# Minibinder variants against a DUF3304 domain-containing protein

Target, a DUF3304 domain-containing protein from Pseudomonadota: MPTDITGIDHLAEHLSIQNFWVDGRSGFQAGGGGSAVCCVSLPRKWHPGLAAVVEWNTTNWRDCGWESRERRVPIERYDQVGALFVHFLSDGSVRAVSSNISPGYSNPDYLGPHDPIPRKQPWRTYDAQHERCPDQGEPTVMERAR

Starting binder: NAKKILKQIDKKIKELLKRYGIDPKKAKKIKKKAVKKIGKALKATSNVEQRQNAATAALYEALKAGGISDKMIDKVNPAFHFAALRILAKN

The two are predicted to dock like this:
């Protein structure tokens, strides 16, 4: 069953999940849950062992850090197929929840994480003119690497 | 405006792939694939953050499809990610 993907970025204000993929399908940026991307395929009936391969990139806008990770993430039990919410939690864990109810403050019946979702624009701290982040003061090593 | 931005992105990707020593034949194919997808993203949105993320994802996918190692991608892609913001913010 074709299902929309939405990434939820619970990370600190200086971090972003600027791109993620579910089974090779791009979800673009994880954010506050306001946008969705079509699609991955989920079975109408959940079964034990159902999982997705989640790949993501994290940017640290304070020190221009970058990290790529990949993890096989269990898709949590659902009674009815809904959008796939992929949660990037502050402790570094990833949860995948199929739901017709969106996460957030206004939806107490959401069965996935209720962890805070910061409103943030971390890229605004980047000095694009000098290509540096606040904590460095100098160009990054990766711009000089060959 | 989108055409001008895309030309600058094309030049930046070419420059970065050469700087990191990507084989010229692979680099040409990688750049062509990435730039084509980035061009579509620029037409689909004018939001700087959405454009930056789409551009970085397109290059990431092209590098992987081109057989570039994850270690090398983790050098090239962040350099492009931050440089692309400068290009897009100039508008």
């Amino acid at each position: 069953m074709p299902t929309d993907i939405t990434g939820i970025d619970h990370l600190a204000e200086h971090l972003s999940i600027q791109n993620f993929w579910v089974d090779g399908r791009s979800g673009f940026q994880a954010g506050g849950g306001g946008s969705a991307v079509c699609c991955v395929s989920l079975p109408r009936k959940w079964h034990p062992g159902l999982a997705a391969v989640v790949e993501w990139n994290t940017t640290n806008w304070r020190d221009c850090g970058w990290e790529s990770r990949e993890r096989r993430v269990p898709i949590e039990r659902y009674d009815q197929v809904g959008a796939l919410f992929v949660h990037f939690l502050s402790d570094g864990s990833v949860r995948a929840v199929s739901s017709n109810i969106s996460p957030g403050y206004s939806n107490p019946d959401y069965l996935g994480p209720h962890d805070p979702i910061p409103r943030k624009q971390p890229w605004r701290t980047y000095d694009a003119q000098h290509e540096r982040c606040p904590d460095q003061g100098e160009p990054t090593v990766m711009e000089r690497a060959r | 405006n989108a055409k001008k931005i895309l030309k600058q992105i094309d030049k930046k990707i070419k420059e970065l792939l050469k700087r990191y020593g990507i084989d010229p034949k692979k680099a040409k194919k990688i750049k062509k694939k990435a730039v084509k997808k980035i061009g579509k993203a620029l037409k689909a949105t004018s939001n700087v953050e959405q454009r930056q993320n789409a551009a970085t994802a397109a290059l990431y996918e092209a590098l992987k499809a081109g057989g570039i190692s994850d270690k090398m991608i983790d050098k090239v892609n962040p350099a492009f990610h931050f440089a692309a913001l400068r290009i897009l913010a100039k508008n």

All structures and effects of sequence changes were inferred from computational predictions of the interface, not measured.

## P78L/H81V

P78L/H81V was a poorer predicted binder than the starting design, which remained the template. On binder helix 4, P78 had rested against target W66, and H81 against target Q18, W61 and W66. The mutant could not be placed reliably, so its contacts were unknown.

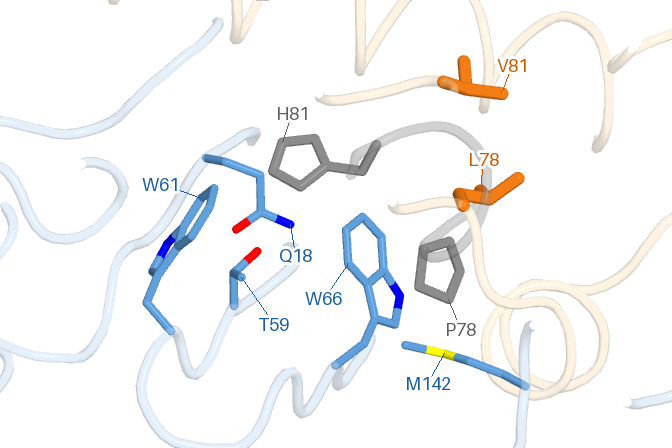
P78L/H81V overlaid on the template pose near target Q18, W61 and W66, with old side chains gray, new ones orange and target residues blue. Each close-up shows one of several predicted models, with close polar atoms joined by dashes; only those that persist from model to model count as bonds in the text.

## N53L/A57D/Y60I/D74A

Predicted affinity fell with N53L/A57D/Y60I/D74A. The swaps removed groups that had hydrogen-bonded to target Q29, E55 and S68, and put a charge where binder A57 had grazed target N19 and W21. Either could have hurt, but no dependable complex emerged to distinguish them.

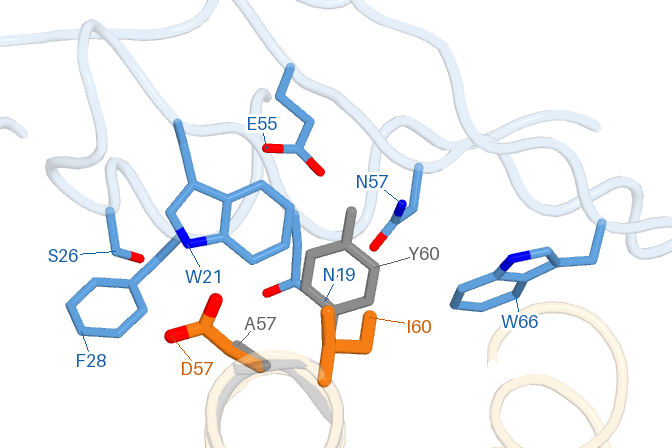
Y60I and A57D overlaid on the template pose near target N19, W21 and E55.

## N53Y/T56S/D74Y/K75I

N53Y/T56S/D74Y/K75I was predicted to impair binding. Bulky tyrosines replaced the binder's hydrogen-bond partners for target Q29 and S68, while T56S trimmed a side chain lying on target W66. With the mutant's placement uncertain, crowding was only a guess.

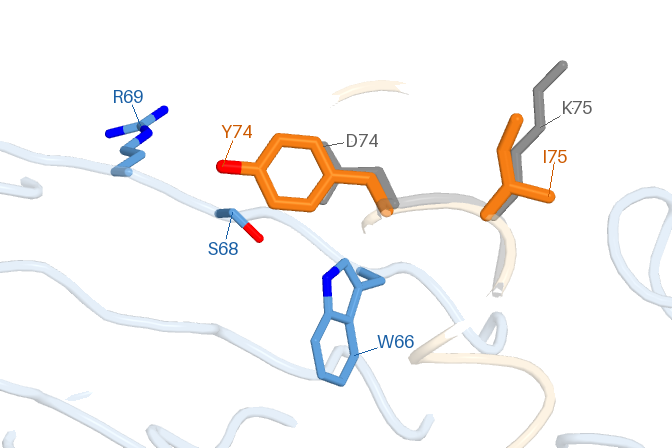
D74Y and K75I overlaid on the template pose near target W66, S68 and R69.

## E49S/E61G

E49S/E61G lowered predicted affinity. On binder helix 3, E49 had hydrogen-bonded to target Q29, and E61 to target W21. Serine may have been too short to substitute, and glycine offered no side chain, though no reliable pose supported this reading.

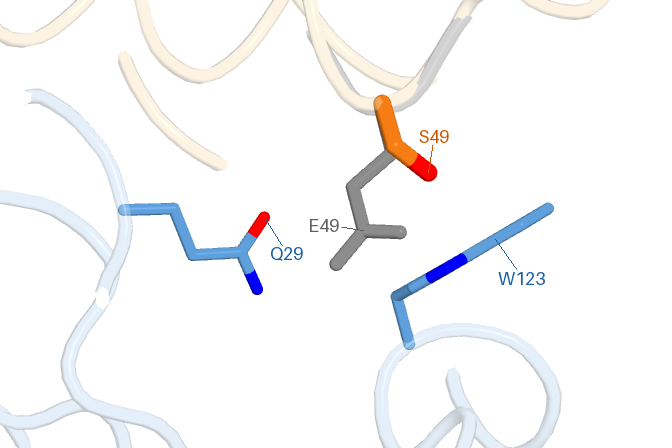
E49S overlaid on the template pose near target Q29 and W123.

## K18Q/E49I/H81R/R86L

K18Q/E49I/H81R/R86L made a poorer predicted binder, with no settled pose. It gave up the side chains behind a hydrogen bond to target Q29, ring packing against target W61 and W66, and a salt bridge to target E131. No single swap could be blamed.

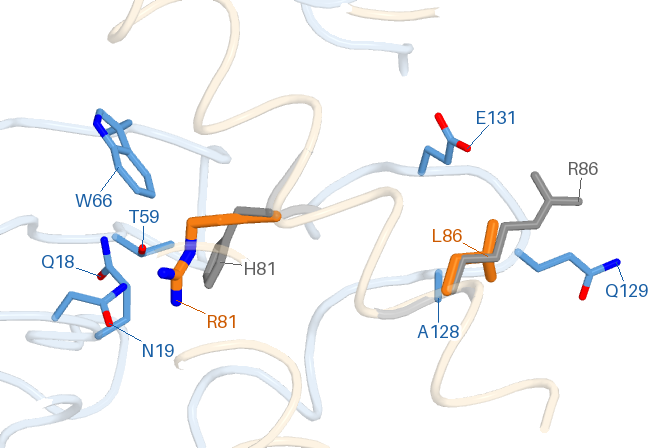
H81R and R86L overlaid on the template pose near target Q18, W66 and E131.

## R19Q/G21Q/N53T/E61V

Binding was predicted to weaken with R19Q/G21Q/N53T/E61V. Binder R19 and G21 had made little or no target contact, so disrupted hydrogen bonds from binder N53 and E61 to target Q29 and W21 seemed the likelier cause. The new contacts were unresolved.

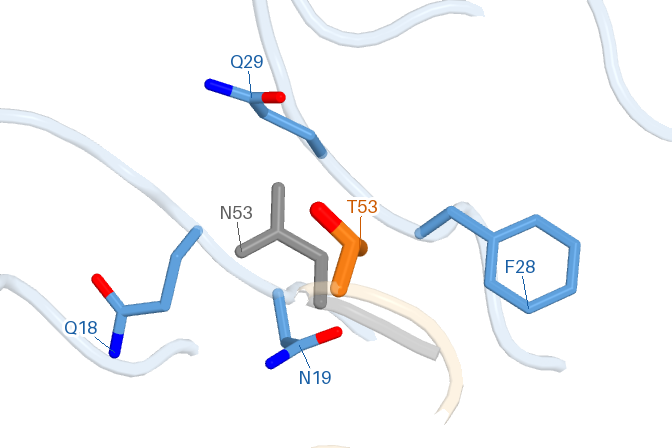
N53T overlaid on the template pose near target N19, F28 and Q29.

## Y60G/R86K

Y60G/R86K reduced predicted affinity and left the pose uncertain. Binder Y60 had leaned on target W21 and hydrogen-bonded to target E55. Glycine could do neither and may have loosened the helix, whereas R86K kept the charge that had paired with target E131.

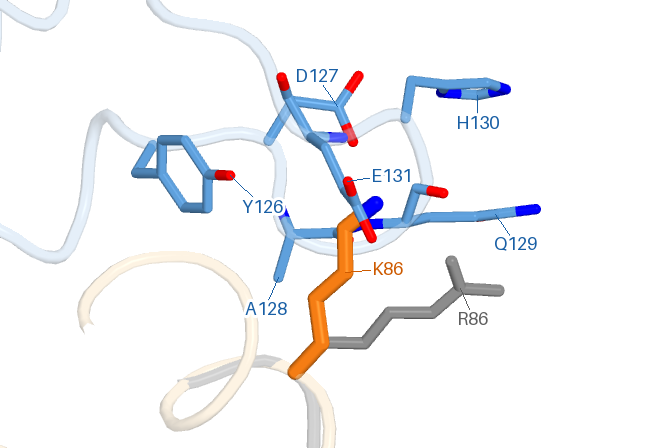
R86K overlaid on the template pose near target Y126 and E131.

## R19K/P78F

R19K/P78F was a poorer predicted binder, and the starting design stayed the template. Binder R19 had only brushed target E143, while binder P78 had sat against target W66. Phenylalanine may have been too large there, but the modelled complex was too doubtful to tell.

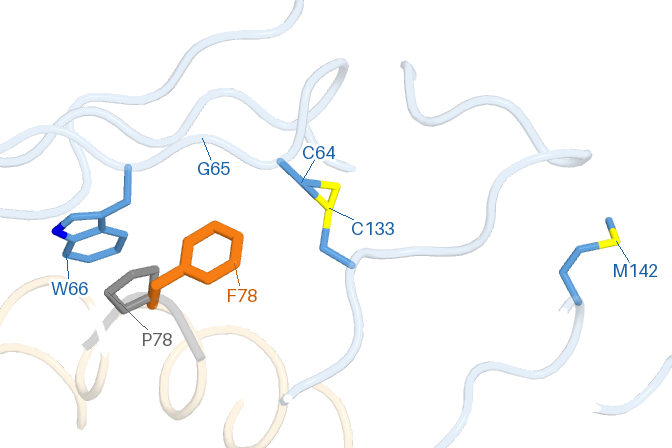
P78F near target C64, G65 and W66.

## P78N/H81V

Predicted affinity rose sharply with P78N/H81V, which became the template. Binder N78 kept the packing against target W66 and added a hydrogen bond to its backbone, while V81 retained only the W66 contact. The binder shifted, bringing its V48, Q52 and A57 onto target W123, Q18 and W21, respectively. The comparison with P78L/H81V isolated asparagine's advantage over leucine, plausibly that backbone bond.

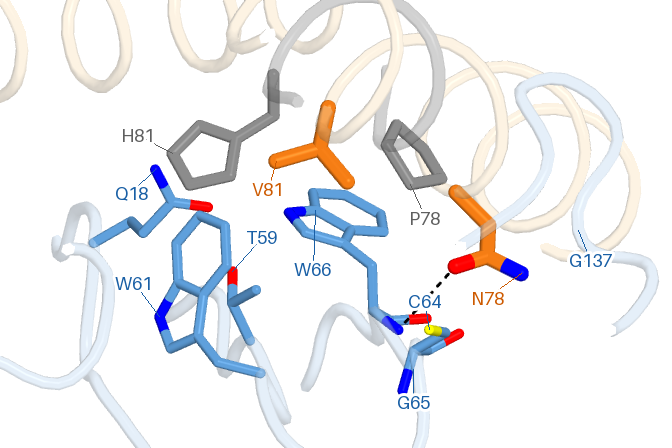
P78N/H81V near target Q18, W61 and W66.

## E49V/Y60V

E49V/Y60V was predicted to impair binding severely, and no credible pose remained. Binder E49 had hydrogen-bonded to target Q29 and W123, and binder Y60 had spanned target W21, W66 and S68 while bonding to E55. Short, nonpolar valines probably filled neither role.

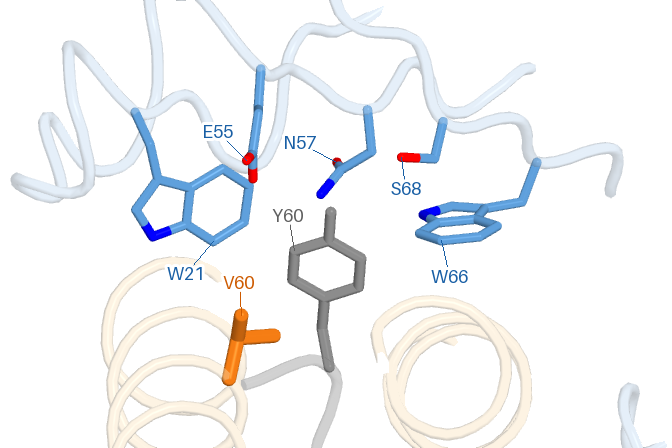
Y60V near target W21, E55, W66 and S68.

## N77M/N78P/V81H/L85F

N77M/N78P/V81H/L85F was a far better predicted binder and became the template. The restored binder H81 nestled against target Q18, T59, W61 and W66, and binder M77 and P78 lay on W66. Binder F85 reached target W123 as well as W61 and Y126. Hydrogen bonds to target Q18 and Q29 disappeared, so broader packing presumably outweighed their loss. Only N77M/L85F now separated the template from the start, which credited that pair but neither swap alone.

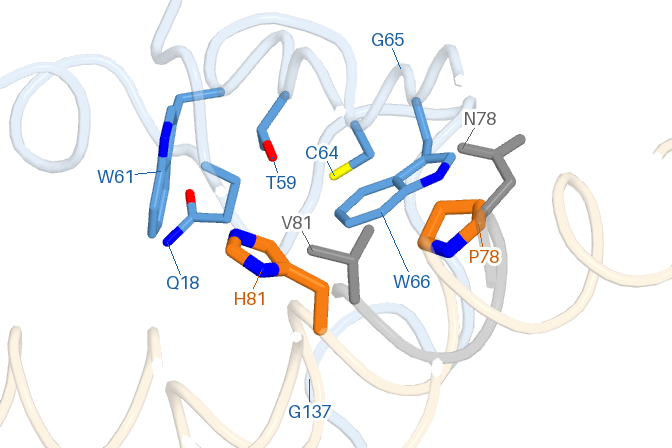
V81H and N78P near target Q18, T59, W61 and W66.

## K64H/F85V

With K64H/F85V, predicted affinity fell steeply. A mostly neutral histidine was unlikely to keep binder K64's salt bridge to target E55, and valine lacked F85's reach across the target's aromatic rings. Both explanations were tentative, as the mutant had no trustworthy placement.

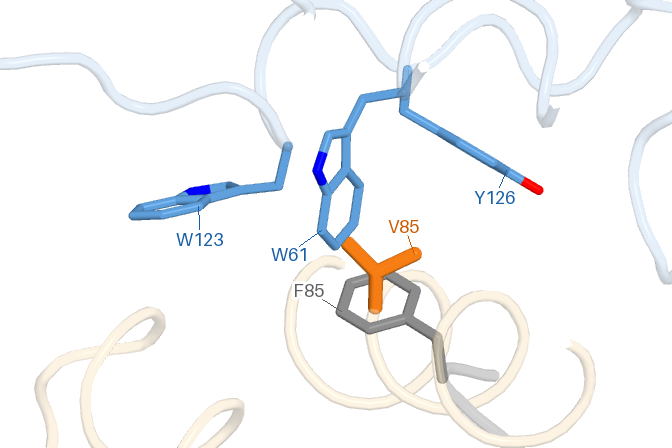
F85V near target W61, W123 and Y126.

## D10E/H81N

D10E/H81N gave a much poorer predicted binder. In a different pose, binder N81 left the histidine's site to hydrogen-bond with target N19 and touch F28. Binder position 10 had no stable target contact before or after, which pointed to the lost ring as the likely cause.

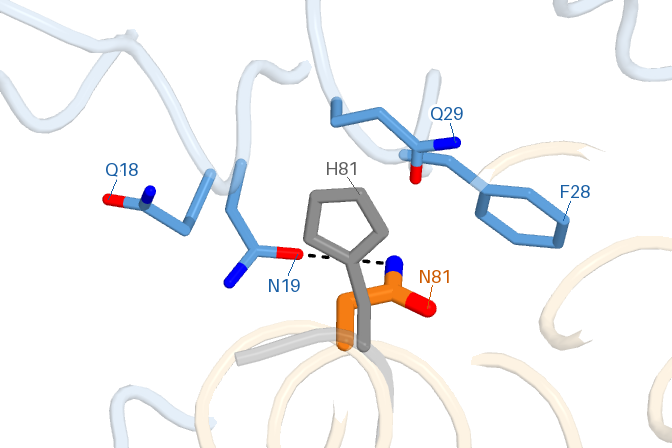
H81N near target N19 and F28, with the template overlaid on the new pose.

## N53S/H81L

N53S/H81L was predicted to impair binding. Binder S53 gained hydrogen bonds to target N19 and the backbone of Q18 and Q29, and L81 touched the same target residues as histidine had. Elsewhere, binder T56 and Y60 lost packing against target W66 and N57, respectively. These mixed changes did not clearly explain the decline.

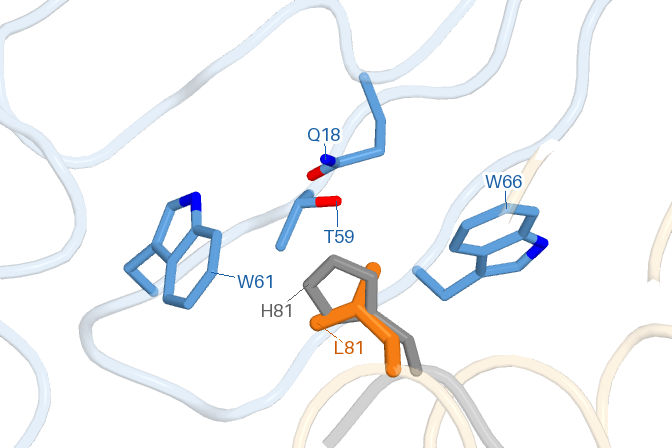
H81L near target Q18, T59, W61 and W66.

## E49G/T56D/D74T/F82H

A large drop in predicted affinity followed E49G/T56D/D74T/F82H. Binder G49 lost target W123, D56 traded packing for a hydrogen bond to target Q18, and T74 lost the bond to target S68. Binder H82 touched target Y126 and P134 but no longer T59, W61 or C64. The damage may have been cumulative.

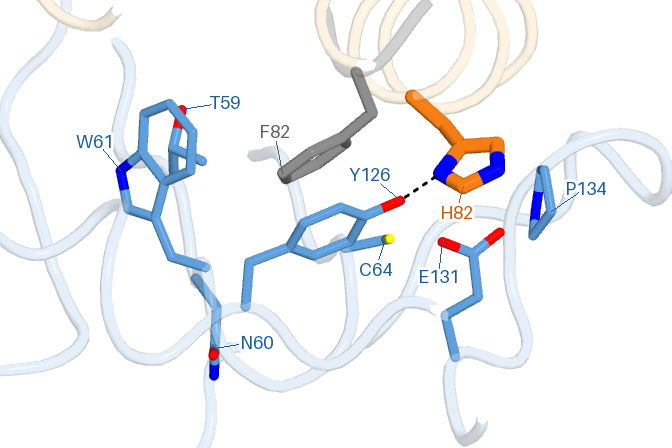
F82H near target T59, W61, C64, Y126 and P134.

## R19K/E61L/K64R/K90M

R19K/E61L/K64R/K90M was a far poorer predicted binder, without a reliable pose. Leucine could not reproduce binder E61's hydrogen bond to target W21. R19K and K64R preserved charge, but their altered shapes may have disturbed salt bridges to target D135 and E55.

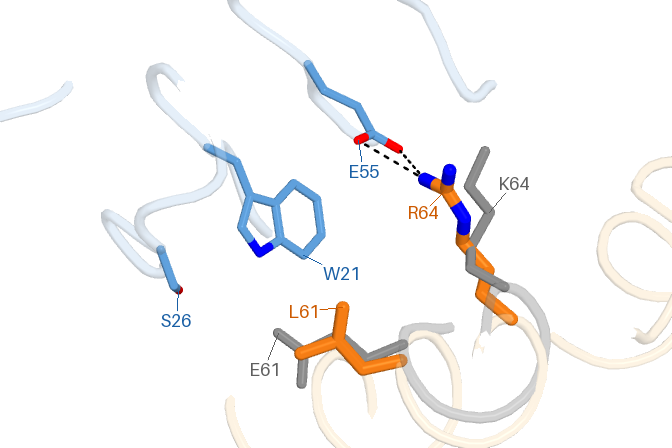
E61L and K64R near target W21, S26 and E55.

## N53S/K90N

N53S/K90N was predicted to improve binding and was carried forward. Binder N53 had merely rested on target Q29. In a shifted pose, S53 hydrogen-bonded to target N19 and the backbone of Q18 and Q29, and touched F28, although binder R19 lost its salt bridge and T56 left target W66. Binder position 90 made no lasting target contact, so serine probably drove the gain. That suggested H81L had been the liability in N53S/H81L.

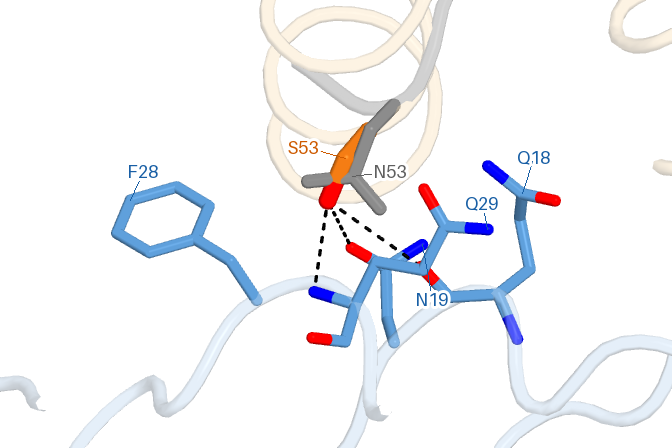
N53S near target Q18, N19, F28 and Q29.

## Final design and interface preferences

The best design carried N53S/N77M/L85F/K90N and was a far better predicted binder than the start, with a confidently modelled interface.

Final binder: NAKKILKQIDKKIKELLKRYGIDPKKAKKIKKKAVKKIGKALKATSNVEQRQSAATAALYEALKAGGISDKMIDKVMPAFHFAAFRILANN

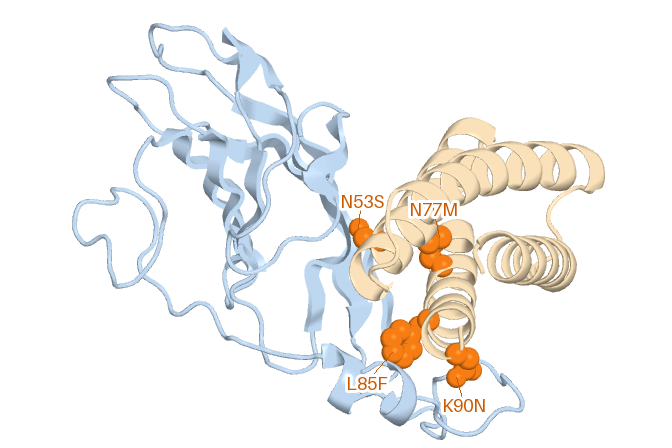
The final complex, with the target pale blue, the binder pale orange and side chains differing from the start as orange spheres.

On binder helix 4, the predictions favored broad packing against the target's aromatic residues W61, W66, W123 and Y126. The binder supplied it through rings at H81, F82 and F85 and nonpolar side chains at M77 and P78. On either side, binder D74 hydrogen-bonded to target S68, and binder R86 to target Y126 and Q136.

On binder helix 3, they favored a small hydrogen-bonding serine at 53, tyrosine at 60 against target W21 and E55, glutamates at 49 and 61 reaching target W123 and W21, and lysine at 64 opposite target E55.

Because swaps always came in groups, each preference was an inference. The predictions generally disfavored shrinking the binder's aromatic side chains, replacing its hydrogen-bonding residues with nonpolar ones or glycine, and putting leucine or phenylalanine at 78. Replacing H81 came out ahead only as valine alongside N78.